# A minibinder against a Spirochaetaceae pyridoxamine 5'-phosphate oxidase domain

The starting design is a helical minibinder of 78 residues, set against a pyridoxamine 5'-phosphate oxidase N-terminal domain-containing protein from Spirochaetaceae. All structures and changes in binding described here are predictions, not measurements.

Target: MNSRELLDALERVLDSSSRGVMATVDSQGGPRLRWMVAGTLRGASGYVYAVTSPGFRKVAELDKNPRVSWMFQDEKMDEIIHLRGEARVVDNPSLKADVLEAIGKDLANFWRANAMESDLVVIETVPDEIEVFSVSRGERTRASLAE

Starting binder: MTEQERRVRRLVLEKMMLFMGVDEDDMSEEEREKMYKQAEAFAKVLLENGIYNEKSIFSLALLFLAQGIEALREYLKQ

Predicted structure:
């Protein structure tokens, strides 16, 4: 697979299953993992987006250490994606509206019609590496996305 | 409480935590209490409107978290 095909796989997997595992580094240097809904945006290829409350621990952890890893899988466990990069907390109303539409696509018409203010913040992951493992083909392909 | 009501209450909390990216162990006592109060209010509205399926609960959880209980009630009256 080439870089474009790896990014297509990310979009395909997140379209079929929006749930991933996000790993962050806590203040003691240890990993913390959680299940989290994530999505992608058109025009930001490879970027991973989520929402959360600004008061939760992971927001402070990202301020101290922005390194993150994500793991995604499709519902059939055939494609497994590892994405690494740096995450940042973004408070931008236009971006937040786009992200809510992307992760809440079952109600996409609602999100498009309703501009809103919310206390939620966006977590934006800028990727520097993606890896796709195809279980059925036994193939693993990795690409650097830095720059 | 019925089995269906118990399932809805459990699903509500699960979906809210999934969107926010938190486990119970990652929340302070105050955050947990707030989350549980919000989940109860959300579940009550769903049950009043006969909404029990997981896909609807998933979609409406994001609406509730982003816009609150009154926006949820308004959406459901349409």
């Amino acid at each position: 697979m080439n870089s474009r095909e790896l990014l297509d796989a990310l979009e395909r997997v997140l379209d079929s299953s929006s749930r991933g595992v996000m790993a962050t580094v806590d203040s003691q240097g240890g990993p913390r993992l959680r299940w989290m809904v994530a999505g992608t945006l058109r025009g930001a290829s490879g970027y991973v987006y989520a929402v959360t409350s600004p008061g939760f621990r992971k927001v402070a952890e990202l301020d101290k250490n922005p390194r993150v890893s994500w793991m995604f899988q499709d519902e059939k466990m055939d494609e497994i994606i590892h994405l690494r990069g740096e995450a940042r907390v973004v408070d931008n109303p236009s971006l937040k509206a786009d992200v809510l539409e992307a992760i809440g696509k079952d109600l996409a018409n609602f999100w498009r019609a309703n501009a809103m203010e919310s206390d939620l913040v966006v977590i934006e992951t800028v990727p520097d590496e993606i890896e796709v493992f195809s279980v059925s083909r036994g193939e693993r392909t990795r690409a650097s996305l830095a720059e | 409480m019925t089995e269906q009501e118990r399932r809805v209450r459990r699903l509500v909390l699960e979906k809210m935590m999934l969107f926010m990216g938190v486990d119970e162990d990652d929340m302070s006592e105050e955050e947990r209490e707030k989350m549980y109060k919000q989940a109860e209010a959300f579940a009550k509205v769903l049950l009043e409107n006969g909404i029990y399926n997981e896909k609807s609960i998933f979609s409406l959880a994001l609406l509730f978290l982003a816009q609150g209980i009154e926006a949820l009630r308004e959406y459901l009256k349409q």

On the binder's first helix, L18 lies against target R19, W35, M36 and V37 and pairs its backbone with that of V37. Binder M20 and G21 make backbone hydrogen bonds to target K58, while V22, M27 and E31 gather around target F56. The binder's third helix presents L62, L63, A66 and Q67 to a hydrophobic patch that includes target L100, I103, L107, F110 and W111.

Each design edits the parent, meaning the best design so far. Edited positions always belong to the binder.

## K15M, L18F and F58A

K15 sits near the like-charged target R19, L18 lies along the strand carrying W35 to V37, and F58 touches V37. The variant's predicted affinity is far below the parent's, and the edits are dropped.

The complex cannot be modelled reliably. Enlarging one neighbour of V37 while truncating another may spoil the fit, outweighing any relief of charge repulsion.

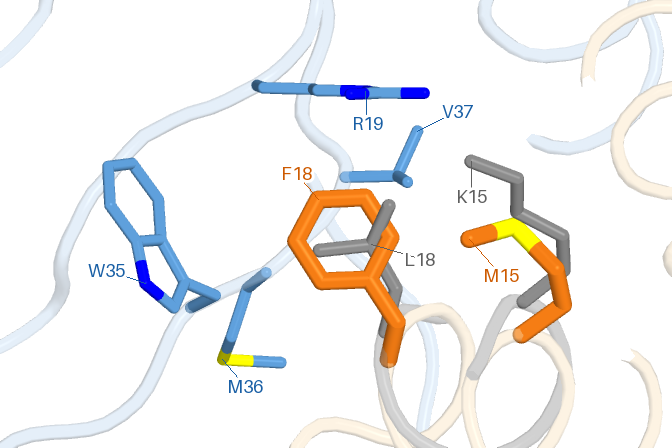
L18F and K15M beside target R19, W35, M36 and V37, with old side chains gray, new ones orange and target residues blue. In every panel, a dashed line is a polar contact in that particular model; the discussion ignores those that don't recur across predictions.

## M20L and Q67S

M20 contacts target V51, T52, F56 and L120, and Q67 rests on F110 and M116. Under these edits, interaction with the target is predicted to be favoured, and the variant becomes the parent.

L20 keeps the backbone hydrogen bonds to T52 and K58 and the contact with F56, but no longer reaches V51 or L120. S67 retains F110. Shorter, less flexible side chains may cost less to hold in place, though neither edit can be credited alone.

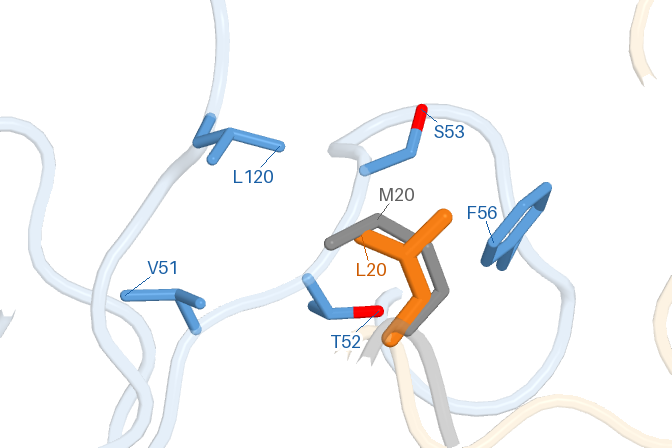
M20L among target V51, T52, S53, F56 and L120.

## S59A, A66N and Y75N

S59 hydrogen-bonds to target D106. A66 sits against L100 and W111 with its backbone bonded to S118, and Y75 leans on F110. The binder bearing these edits is expected to engage the target less tightly, so the parent stays.

A59 has no hydroxyl for D106, and N75 leaves F110. N66 hydrogen-bonds to S118 but brings a polar amide against hydrophobic residues, which probably does not repay those losses.

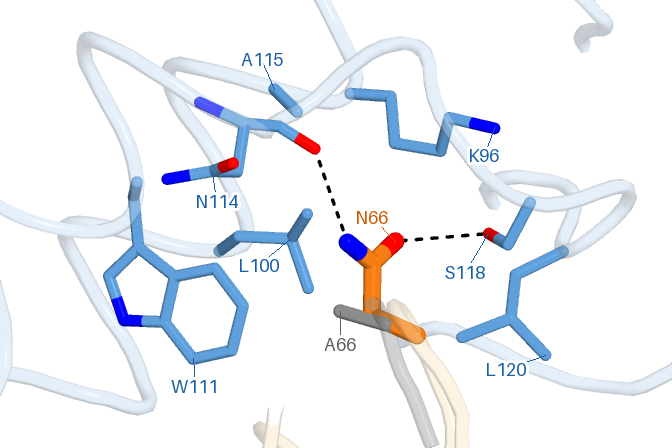
A66N near target L100, W111 and S118.

## D23V, D25G and Y75W

D23 grazes target L33, D25 makes a backbone hydrogen bond to R57, and Y75 touches F110. Together these edits lower predicted affinity and are set aside.

G25 keeps the bond and W75 keeps F110, while V23 has no lasting partner, so the contacts explain little. Removing acidic residues near R57 and K58, or loosening the loop with glycine, could be responsible.

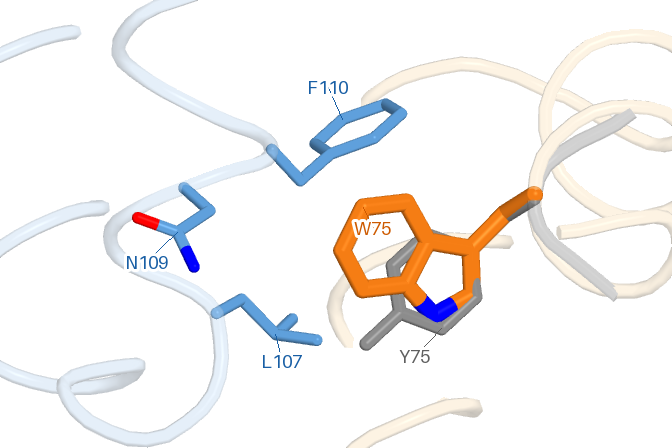
Y75W beside target L107, N109 and F110.

## A66Y and S67Y

A66 nestles against target L100 and W111, and S67 adjoins F110. This variant is modelled as a much weaker binder than the parent and is not kept.

No dependable binding mode emerges. Adjacent aromatic rings may be too bulky where the helix approaches the target so closely.

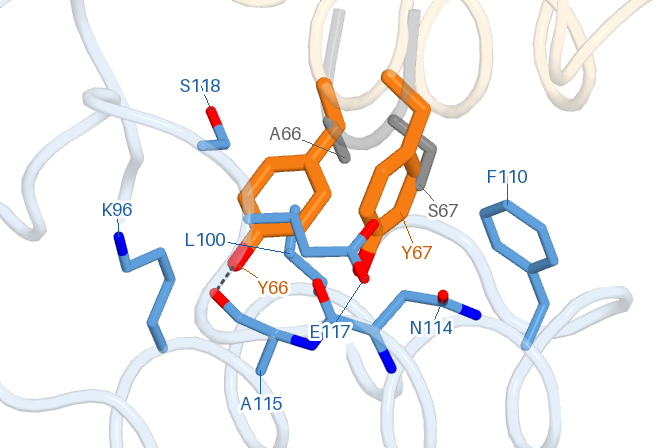
A66Y and S67Y near target L100, F110, N114 and S118.

## L62V and L63Y

L62 reaches target L100, I103 and W111, while L63 covers L107 and F110. Against the target, this form is predicted to perform far worse, and the parent stands.

V62 retains only W111. Y63 adds contact with W111, but the hydrogen bond from binder S59 to target D106 disappears. Valine probably underfills the hydrophobic patch, and the larger tyrosine may displace the helix.

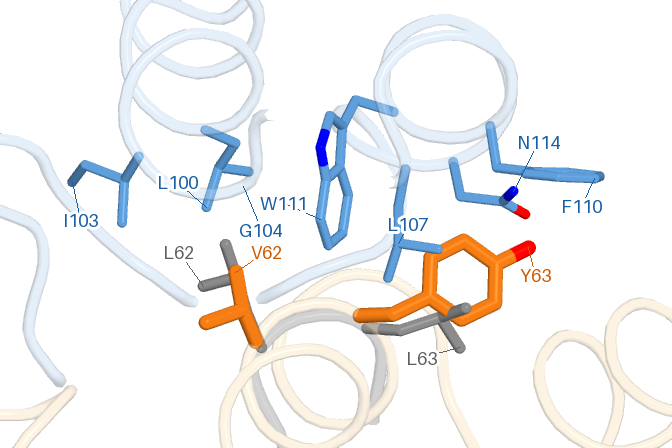
L62V and L63Y against target L100, I103, L107, F110 and W111.

## G21M, D26Q and E31M

The backbones of G21 and D26 hydrogen-bond to target K58 and R57 respectively, and E31 lies against F56. Computed affinity falls steeply, and the edits are discarded.

The variant finds no convincing position on the target. Glycine permits tight turns and close approaches that methionine may not, although the loss of acidic side chains could also matter.

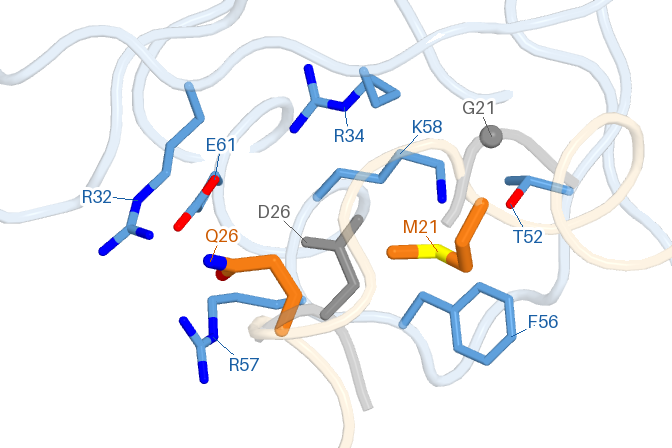
G21M and D26Q laid onto the parent's pose, near target F56, R57 and K58.

## D25E, L63A and E74R

D25 bonds through its backbone to target R57, L63 touches L107 and F110, and E74 has no consistent partner. The predictions favour the interaction with these edits, which pass into the new parent.

E25 and A63 preserve their predecessors' contacts, and R74 only brushes N114. Elsewhere, binder L62 gains target L107, and the backbones of binder L65 and A66 form new hydrogen bonds to S118 and E117 respectively. A smaller residue at 63 may let the helix settle closer, though its effect is not isolated.

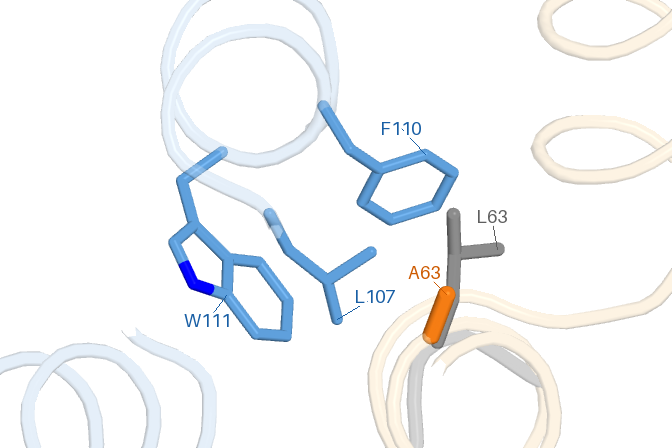
L63A facing target L107, F110 and W111.

## S28T, F42I and L72V

S28 and F42 make no persistent target contact, and L72 skims F110. The edited binder is predicted to engage the target about as tightly as the parent, which is retained.

The new residues remain equally peripheral. Binder S59 and L60 gain contact with target L107 while some contacts with F56, R57 and K58 lapse, and these shifts may roughly cancel.

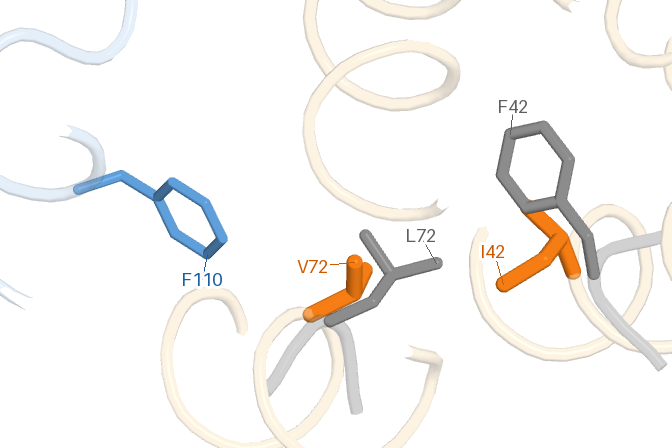
L72V and F42I, shown with target F110.

## V22I, E25Q and A63S

V22 touches target F56, E25 has a backbone bond to R57, and A63 faces L107 and F110. These edits sharply lower predicted affinity and go no further.

I22 and Q25 keep their partners. S63 exchanges L107 for W111, and binder L65 loses its bond to target S118. A hydroxyl in a hydrophobic patch and a lost negative charge near R57 are both plausible costs.

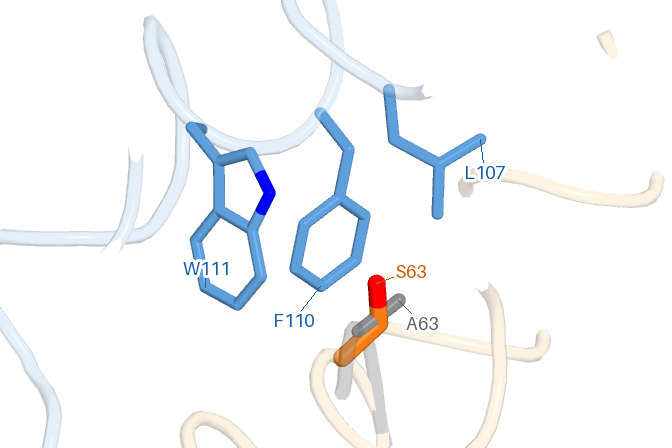
A63S beside target L107, F110 and W111.

## G21A, M27F and Y75F

G21 bonds to target K58, M27 contacts F56, and Y75 rests on N109 and F110. The variant is expected to be a far weaker binder, so the parent is unchanged.

Its placement on the target is uncertain. Even a methyl group at 21 may disturb the turn, but a ring at 27 could equally crowd F56.

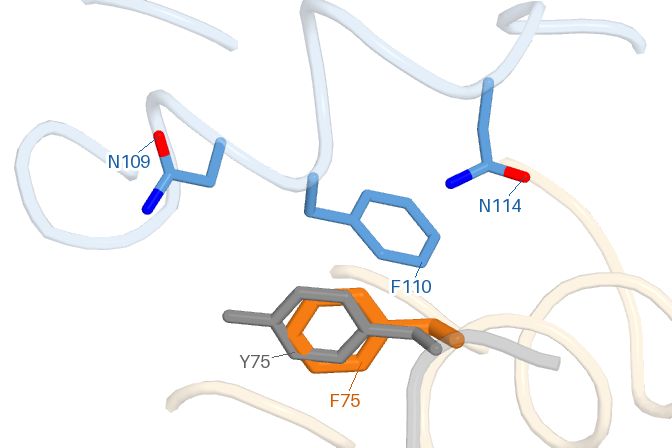
Y75F laid onto the parent's pose, near target N109, F110 and N114.

## L18S, G21E and E25A

L18 lies against target R19 and W35 to V37, while the backbones of G21 and E25 hold K58 and R57. This form performs far worse than the parent in the predictions and is abandoned.

There is no trustworthy model of the complex. Serine removes most of the hydrophobic surface at 18, and the loop loses its glycine. Either could undermine docking.

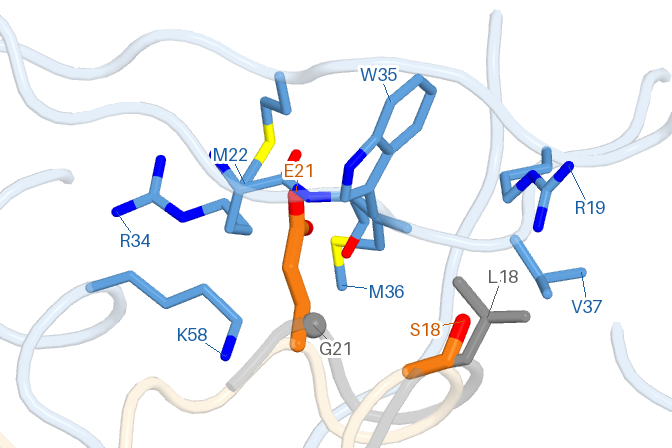
L18S and G21E laid onto the parent's pose, near target R19, W35, V37 and K58.

## A39S and A71P

A39 has no regular contact with the target, while A71 touches F110 and N114. Predicted affinity roughly matches the parent's, and the pair is not adopted.

S39 remains uninvolved and P71 keeps the same partners. Proline is probably tolerated because it falls at the start of the fourth helix, where its missing backbone NH matters little.

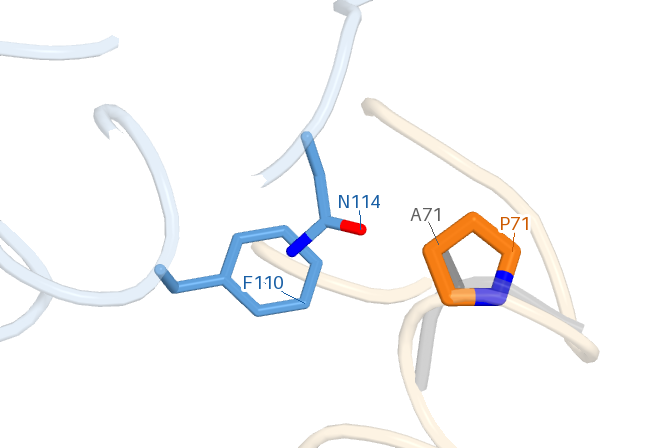
A71P next to target F110 and N114.

## F19I, E31Q and A71P

F19 contacts target V37 and I103, E31 contacts F56, and A71 contacts F110 and N114. Interaction is predicted to be favoured, and this design takes over as parent.

I19 only lightly meets M36, V37 and V51. Q31 keeps F56 and adds a hydrogen bond to the backbone of G55, which suits an amide because it can donate where a carboxylate cannot. P71 keeps its partners and made little difference alongside A39S, so the gain probably comes from position 19, position 31 or both.

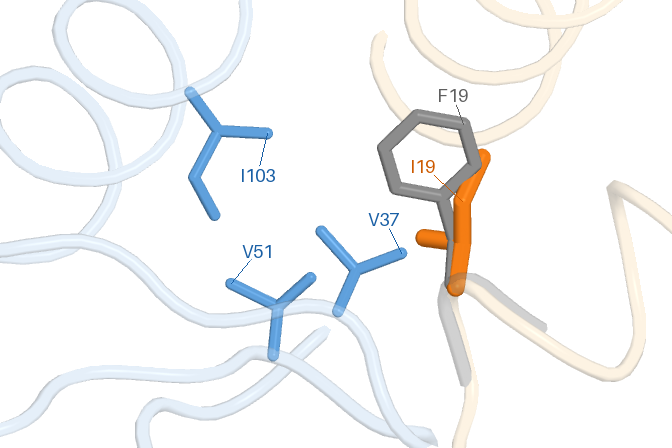
F19I near target V37, V51 and I103.

## E25D, S59F and A66Y

E25 bonds through its backbone to target R57, and S59 engages D106 and L107. A66 touches L100 and W111 and makes backbone bonds to E117 and S118. The edited binder is modelled as engaging less tightly and does not replace the parent.

D25 keeps its bond, but F59 gives up D106 and L107 for G104. Y66 spreads over more of the target, yet the backbone bonds from binder positions 65 and 66 vanish. Broader contact seems a poor exchange for close backbone pairing.

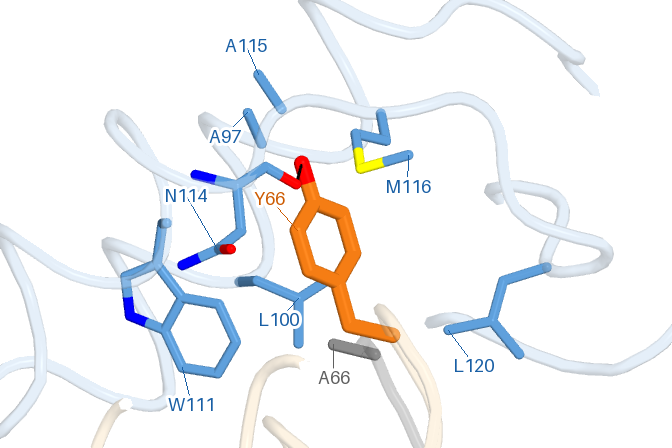
A66Y among target L100, W111, N114 and A115.

## I19Y, Q31N and A66T

I19 lightly touches target M36, V37 and V51, Q31 engages G55 and F56, and A66 sits between W111 and the loop carrying S118. These edits greatly reduce predicted affinity and are left behind.

Y19 reaches V37 and I103, but N31, shorter by a methylene, loses hold of the target. T66 keeps the E117 bond but loses L100 and S118. Insufficient reach at 31 and crowding at 66 are likely contributors.

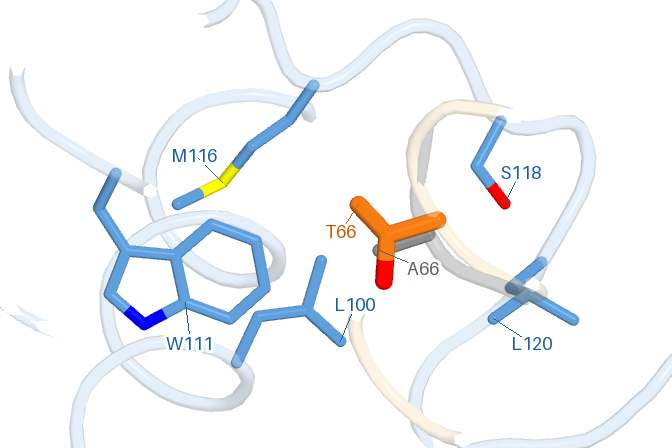
A66T near target L100, W111, M116 and S118.

## L18M, E25D and A66E

L18 lies against target R19, W35 and V37, E25 bonds to R57, and A66 contacts L100 and W111 and bonds to E117 and S118. The variant is computed to be a much weaker binder, and the parent remains.

M18 and D25 preserve the old contacts, and E66 gains a salt bridge to target K96 and hydrogen bonds to E117 and S118. However, binder D26 loses its salt bridge to R57, L65 its bond to S118, and S67 its bond to A115. Seating a carboxylate beside L100 and W111 may cost more than its new bonds return.

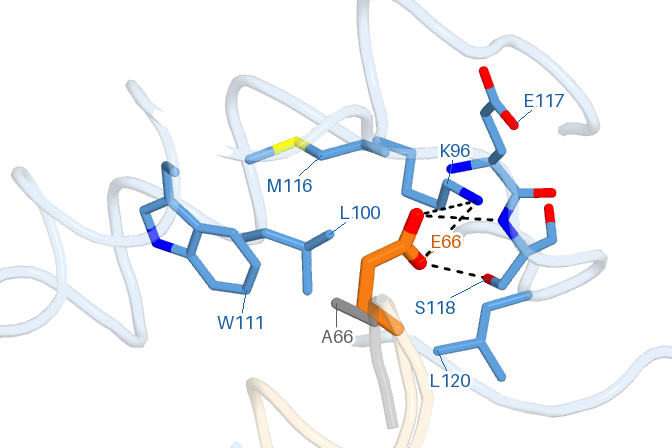
A66E among target K96, L100, W111, E117 and S118.

## The resulting binder

The best design carries F19I, M20L, D25E, E31Q, L63A, Q67S, A71P and E74R. It is predicted to bind far better than the starting design, with a confidently modelled interface.

Final binder: MTEQERRVRRLVLEKMMLILGVDEEDMSEEQREKMYKQAEAFAKVLLENGIYNEKSIFSLALAFLASGIEPLRRYLKQ

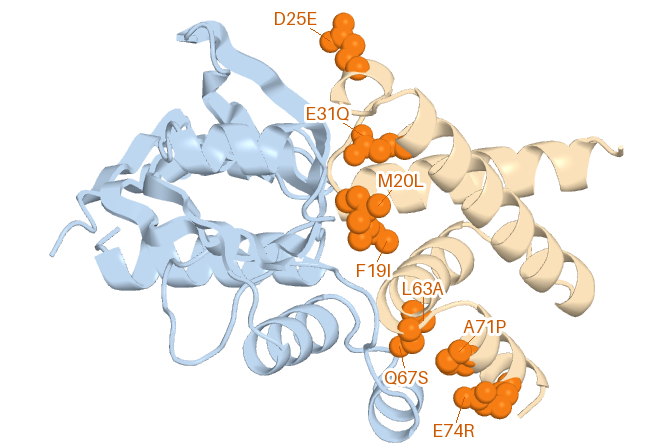
The final complex, with the target pale blue, the binder pale orange and side chains that differ from the start as orange spheres.

## What the target wants

Because the edits came in groups, preferences at single positions are inferences. At the target's strand around V37, the predictions favour binder L18, with its backbone pairing, supported by F58. Around target F56, R57 and K58, they favour leucine at 20, glycine at 21, hydrophobic V22 and M27, acidic residues at 25 and 26, and a glutamine at 31 long enough to reach G55. Every design that replaces G21 fares far worse.

On the target's patch from L100 to W111, they favour leucine at 62 for hydrophobic reach and serine at 59 for D106, with P71 and Y75 covering F110. Small residues at 63, 66 and 67 (alanine, alanine and serine) appear to let the binder's backbone meet the target loop from A115 to S118. The changes to avoid are added bulk at those positions, polar side chains at 63 or 66, and new contacts gained at the expense of backbone hydrogen bonds.